Side-chain edits in a nanobody against an archaeal AsnC/Lrp domain

A phenylalanine, set among leucines on a group of β-strands, was the most distinctive residue of this site. It belonged to the target, an archaeal protein containing the ligand-binding domain of the AsnC/Lrp transcription regulators.

Target sequence: MPLAFLLLNVKPGKEEDVLKALAEIKEVKEAHRVYGVYDTLVKVQADTMENLKSILNNRVKRIENITSVVSLIVTSG

Starting nanobody (VHH, 114 residues): QVQLQESGGGLVQAGGSLRLSCAASGSISSLDGDGWYRQAPGKQREFVAISFHGKIYPAGSVKGRFTISRDNAKNTVYLQMNSLEPEDTAVYYCNVFWGIGEYWGQGTQVTVSA

In silico complex, binder last:
Amino acid sequence: MPLAFLLLNVKPGKEEDVLKALAEIKEVKEAHRVYGVYDTLVKVQADTMENLKSILNNRVKRIENITSVVSLIVTSG
Amino acid sequence: QVQLQESGGGLVQAGGSLRLSCAASGSISSLDGDGWYRQAPGKQREFVAISFHGKIYPAGSVKGRFTISRDNAKNTVYLQMNSLEPEDTAVYYCNVFWGIGEYWGQGTQVTVSA
């Protein structure tokens, strides 16, 4: 199944609001707090690459209080 | 397709270090990423760290104590664990990502005694 990781930064104090919004998306499989430049790592899996990209662009990236997003899409050679 | 075998676990005293190895059955030079998770008895599997295209993203709970590296010539990824605490006791699993797939090892036990 197509897989991506998202690296997020979230507005301070809004971390739970973002986690709740992520939990409503079935393709979001995991969300973790991480140490470093980003504060959150999200694992997303979908049935097709097209659906994966739609989830990223039309659902996750539209969540309020996310201040930055980097997408790490798992691709095959 | 790809088979993974962890090794290097064992018993260690608090404050000690271990390096876990995850040997792949094939070339890993084209991997997008690799990661480590752990599961303590009676708990859910917990994220430890991932590496993606040469950058490492560790869990907040392990912060600066654990790091990931790999040796493409040996088809092996490593988890270096330093300053171990009893709370780090768990079965540790490696995984790798490439293609449309995600592949998992069978796990290796790490026990940290007080």

Nothing was assayed, so all structures and binding effects here are a model's predictions. Numbering is sequential along each chain and follows no antibody scheme.

At the start, binder I50, F52 and F97 gathered around that phenylalanine, target F5. Binder Y37 hydrogen-bonded to target E30, and binder E102 formed a salt bridge with target K43. Each variant was made from, and compared with, the best nanobody so far, called the working design.

The first edit, I100→W in CDR3, raised predicted affinity over the starting design. Isoleucine had offered only a backbone hydrogen bond to target M1. Tryptophan kept it, added another to target T75, and lay against target P2, M49, T75 and S76, while binder D32 also engaged T75 more closely. The broad indole probably helped by bridging both ends of the target chain. This became the working design.

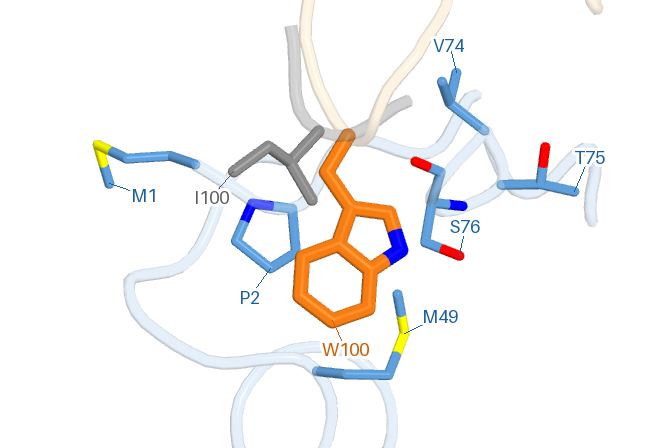
I100→W beside target M1, P2, M49, T75 and S76, with the old side chain gray, the new one orange and target residues blue. These views use one predicted model apiece and draw its polar contacts as dashes; the description keeps to bonds found in a majority of the models.

The model placed F97→W with E102→V far below the working design. Binder F97 had rested on target F5 and V74, and binder E102 had touched target L3 and paired with K43. No reliable pose emerged, so crowding by the larger ring and loss of the salt bridge remained only possible causes.

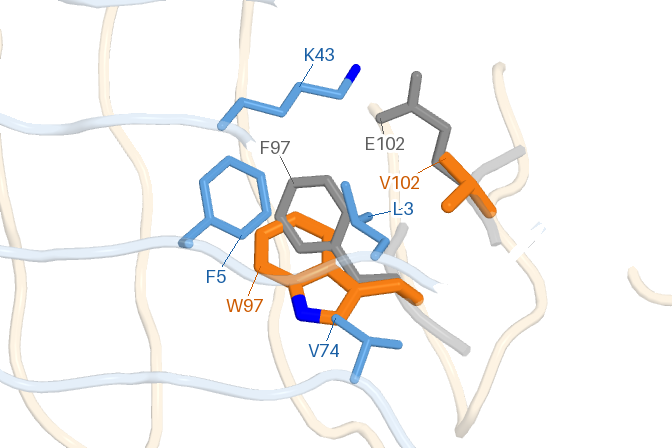
F97→W and E102→V with target L3, F5, K43 and V74.

For Y57→V with F97→Y, the predicted verdict was an improved binder. In CDR2, valine kept target L7 and exchanged target L72 for V34, while binder K55 picked up L72. Tyrosine at 97 kept target F5 and V74 and also reached L3. Neither edit could be credited alone, and both were carried forward.

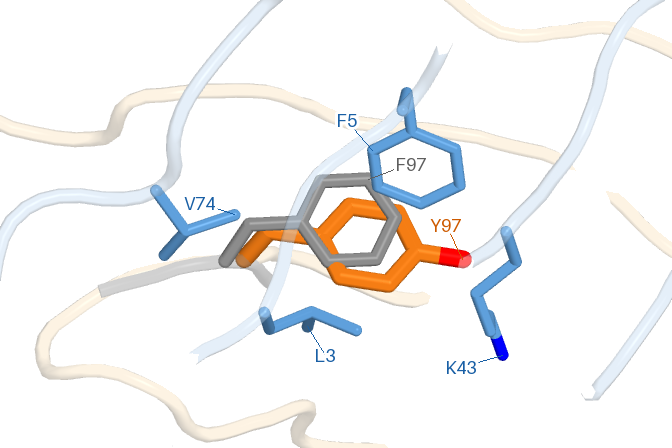
F97→Y with target L3, F5, K43 and V74.

Against that new baseline, Y97→M lowered predicted affinity. Tyrosine had spanned target L3, F5 and V74, whereas methionine reached only F5. A flat ring seemed to cover this hydrophobic patch better than a flexible chain.

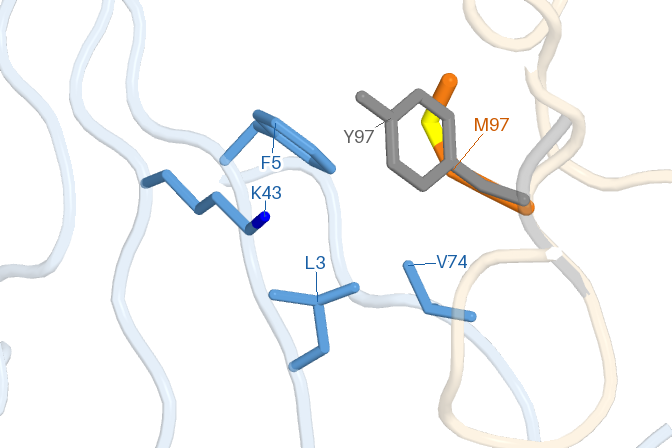
Y97→M with target L3, F5, K43 and V74.

F52→A with W98→R was computed to fall below the working design. Binder F52 had covered target F5, L72, I73 and V74, but alanine only grazed L72 and V74. Binder H53 took up target L72 and I73, and binder D32 lost target T75. Position 98 made little contact either way, so the missing phenyl ring was the likelier cause, though it was not isolated.

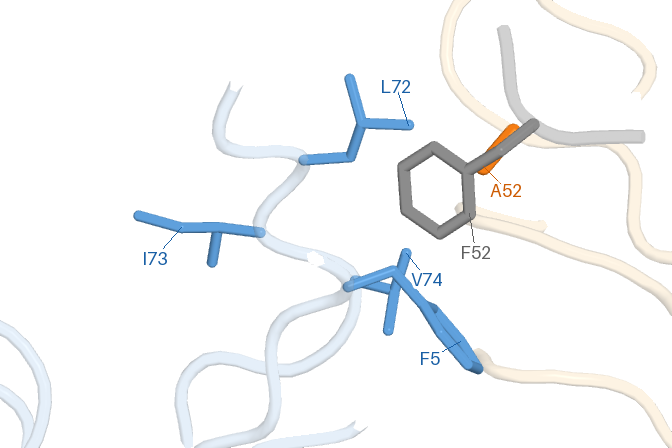
F52→A with target F5, L72, I73 and V74.

The prediction for Y97→D with G99→I was a severely impaired binder. Tyrosine had covered the patch around target F5, and glycine had shared a backbone hydrogen bond with target T75. The variant could not be placed with confidence. Burying a carboxylate against hydrocarbon is costly, and a branched residue might have strained the loop, but these were only inferences.

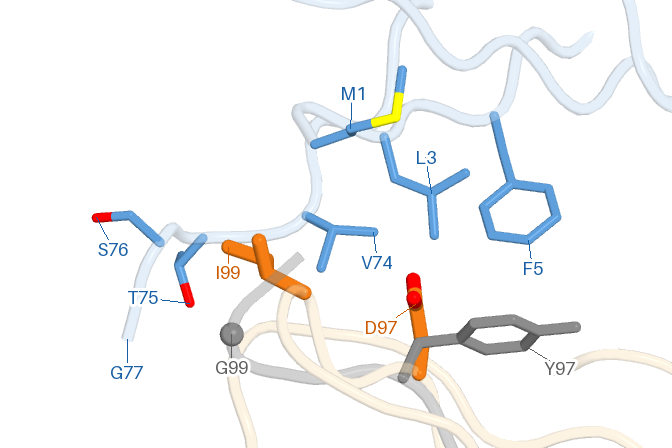
Y97→D and G99→I laid onto the earlier pose, with target L3, F5, V74, T75 and S76.

Relative to the working design, V57→S cut predicted affinity sharply. Valine had touched target L7 and V34, and serine kept only V34. Since the original tyrosine had also reached L7, nonpolar cover for that leucine appeared to matter, and a small hydroxyl side chain could not supply it.

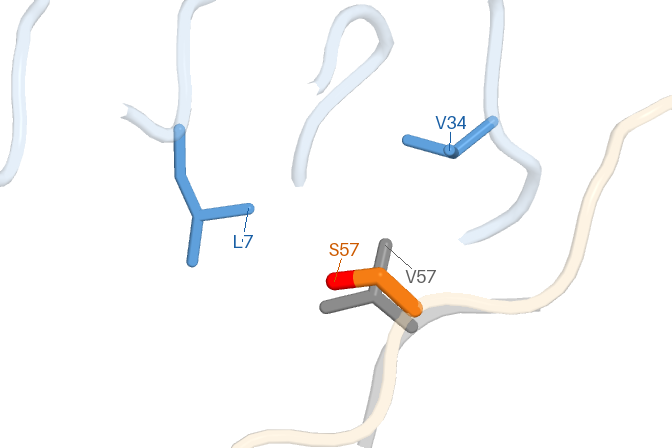
V57→S with target L7 and V34.

The model ranked W100→S below the working design. Tryptophan had contacted target M1, P2, M49, T75 and S76, while serine merely brushed M1. Binder D32 also lost its hydrogen bonds to target T75, suggesting that the indole both buried surface and steadied neighbouring contacts.

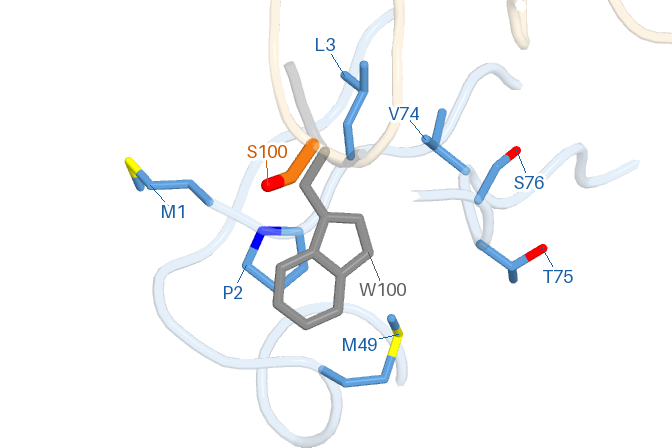
W100→S with target M1, P2, M49, T75 and S76.

F52→Y with V57→I gave a much poorer binder in the prediction. Binder F52 had sat on target F5 and L72 through V74, and binder V57 on target L7 and V34. Each edit added just one heavy atom, so space may have been tight, but there was no trustworthy pose to explain the result.

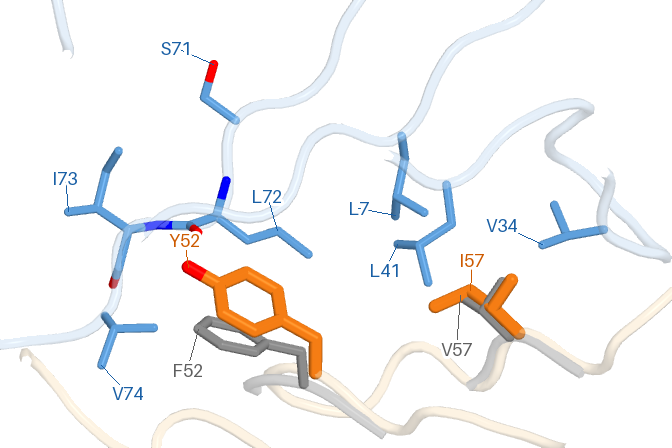
F52→Y and V57→I laid onto the earlier pose, with target L7, V34, L41, L72, I73 and V74.

With the working design as baseline, G99→Y reduced expected affinity. Tyrosine gained contact with target S76 and G77 but gave up glycine's backbone bond to target T75. Binder D32 lost T75 too, and binder E102 ended up near the like-charged target E30. The added packing apparently did not repay those costs.

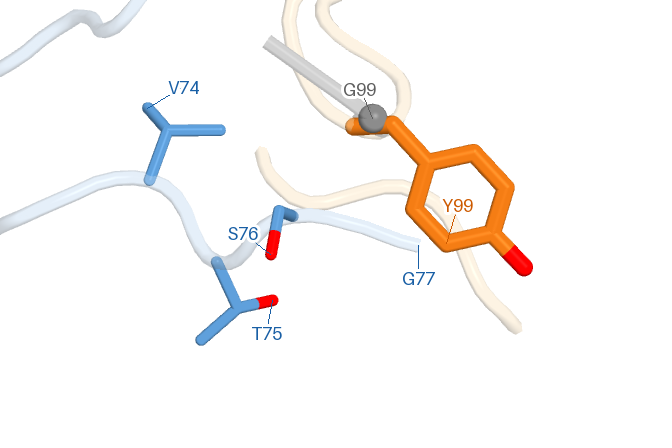
G99→Y with target V74, T75, S76 and G77.

The calculation put Y97→M with W100→M far beneath the working design. Binder M97 held target F5 and V74 but not L3. Binder M100 retained only target P2, and the backbone bonds from positions 99 and 100 to target T75 disappeared. The drop exceeded that for Y97→M alone, consistent with a separate contribution from the indole.

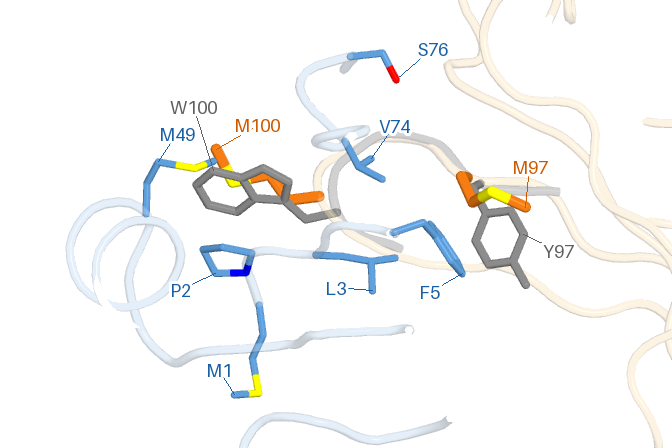
W100→M and Y97→M with target M1, P2, L3, F5, M49 and V74.

On I50→L with K55→I, the modelled verdict was a better binder. Leucine touched target F5 and L41, just as isoleucine had. At 55, lysine had leaned on target L72, whereas isoleucine only skimmed L7 and L72. Elsewhere, binder V57 gained target L41 and binder Y97 gained target K43. The interface may have settled more snugly, though the contacts did not show which edit helped. Both entered the working design.

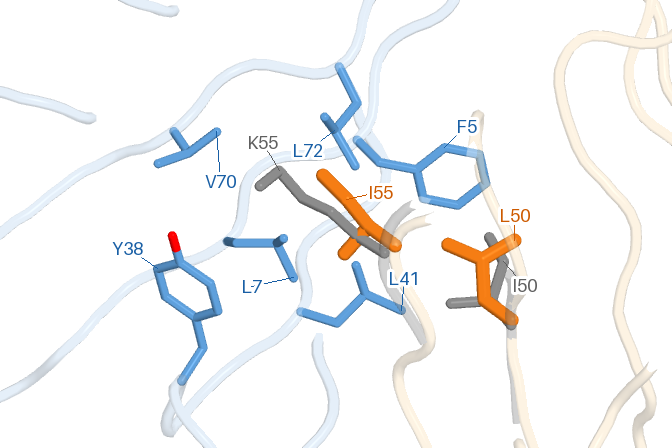
I50→L and K55→I with target F5, L7, L41 and L72.

From there, A59→P with Y97→S greatly lowered predicted affinity. Alanine had lain lightly against target R33, V34 and Y35, and tyrosine had covered target L3, F5, K43 and V74. No dependable pose was found. Losing the ring was a plausible cause, but proline might also have disturbed the backbone bonds made by binder P58 and G60.

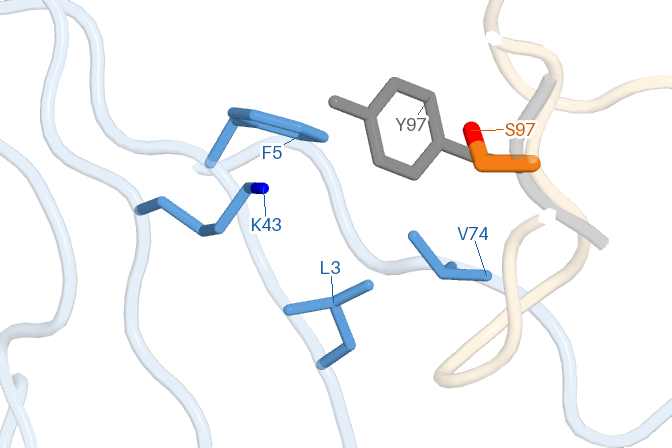
Y97→S laid onto the earlier pose, with target L3, F5, K43 and V74.

D32→I in CDR1 landed far below the working design in the model. Aspartate had hydrogen-bonded to both the backbone and side chain of target T75. Isoleucine kept only the contact with target V74, and binder F52, Y97 and W98 each shed a contact. The likely problem was that a hydrocarbon side chain cannot accept hydrogen bonds.

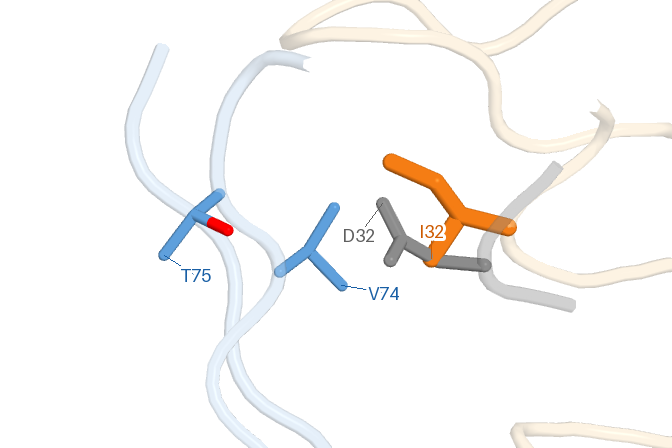
D32→I with target V74 and T75.

The computed verdict on G99→L was an impaired binder. The backbone bond moved from target T75 to S76, and binder W100 lost target M1 and M49. As with tyrosine, adding a side chain here seemed to shift the loop along the target's tail.

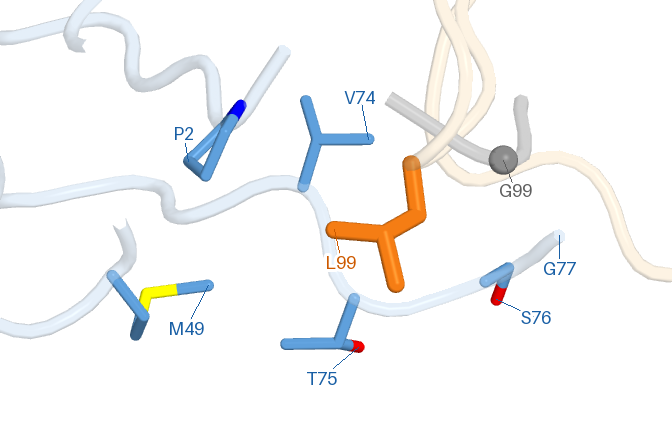
G99→L with target P2, M49, T75, S76 and G77.

Compared with the working design, L50→T with Y97→N lowered modelled affinity steeply. Both original residues had touched target F5, with leucine also on target L41 and tyrosine on L3, K43 and V74. Smaller polar replacements presumably covered this surface poorly, although the pose was too uncertain to check.

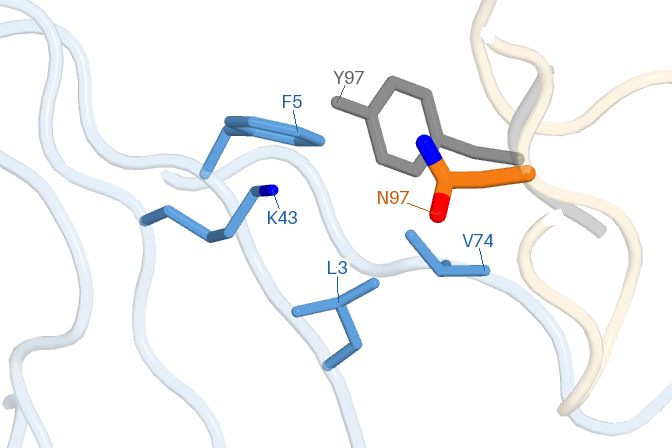
Y97→N laid onto the earlier pose, with target L3, F5, K43 and V74.

The prediction placed D32→M below the working design. Methionine kept target V74 but lost aspartate's bonds to T75, and binder G99 lost its bond there too. Binder Y97 gained a hydrogen bond to target K43, and binder I55 settled on target L7 and L72, which perhaps made the loss milder than with D32→I.

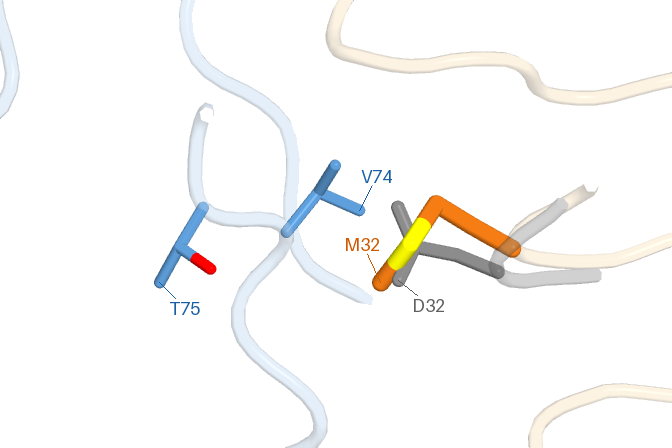
D32→M with target V74 and T75.

The best design overall carried I50→L, K55→I, Y57→V, F97→Y and I100→W. It was predicted to bind far better than the start, with a confidently modelled interface.

Final sequence: QVQLQESGGGLVQAGGSLRLSCAASGSISSLDGDGWYRQAPGKQREFVALSFHGIIVPAGSVKGRFTISRDNAKNTVYLQMNSLEPEDTAVYYCNVYWGWGEYWGQGTQVTVSA

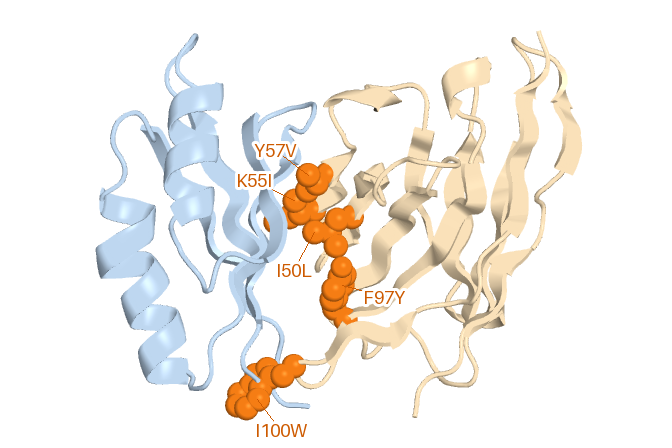
The whole final complex, with the target pale blue, the binder pale orange and side chains that differ from the start as orange spheres.

Taken together, the predictions favored close hydrophobic cover of the target's strands around F5. On the binder, that meant leucine at 50, phenylalanine at 52, tyrosine at 97, and valine at 57 reaching target L7. At the target's chain ends, they favored a broad aromatic at binder 100, with aspartate at 32 and glycine at 99 hydrogen-bonding to target T75. Binder Y37, F47, P58, G60, K63 and the E102 salt bridge also held places in the interface, but none was tested alone.

The predictions disfavored serine at binder 57 or 100, methionine at 97, hydrophobic replacements for D32, and bulky side chains at 99. Shrinking F52, enlarging 52 and 57 together, and putting tryptophan or a small polar residue at 97 also looked best avoided, though that evidence came only from paired edits.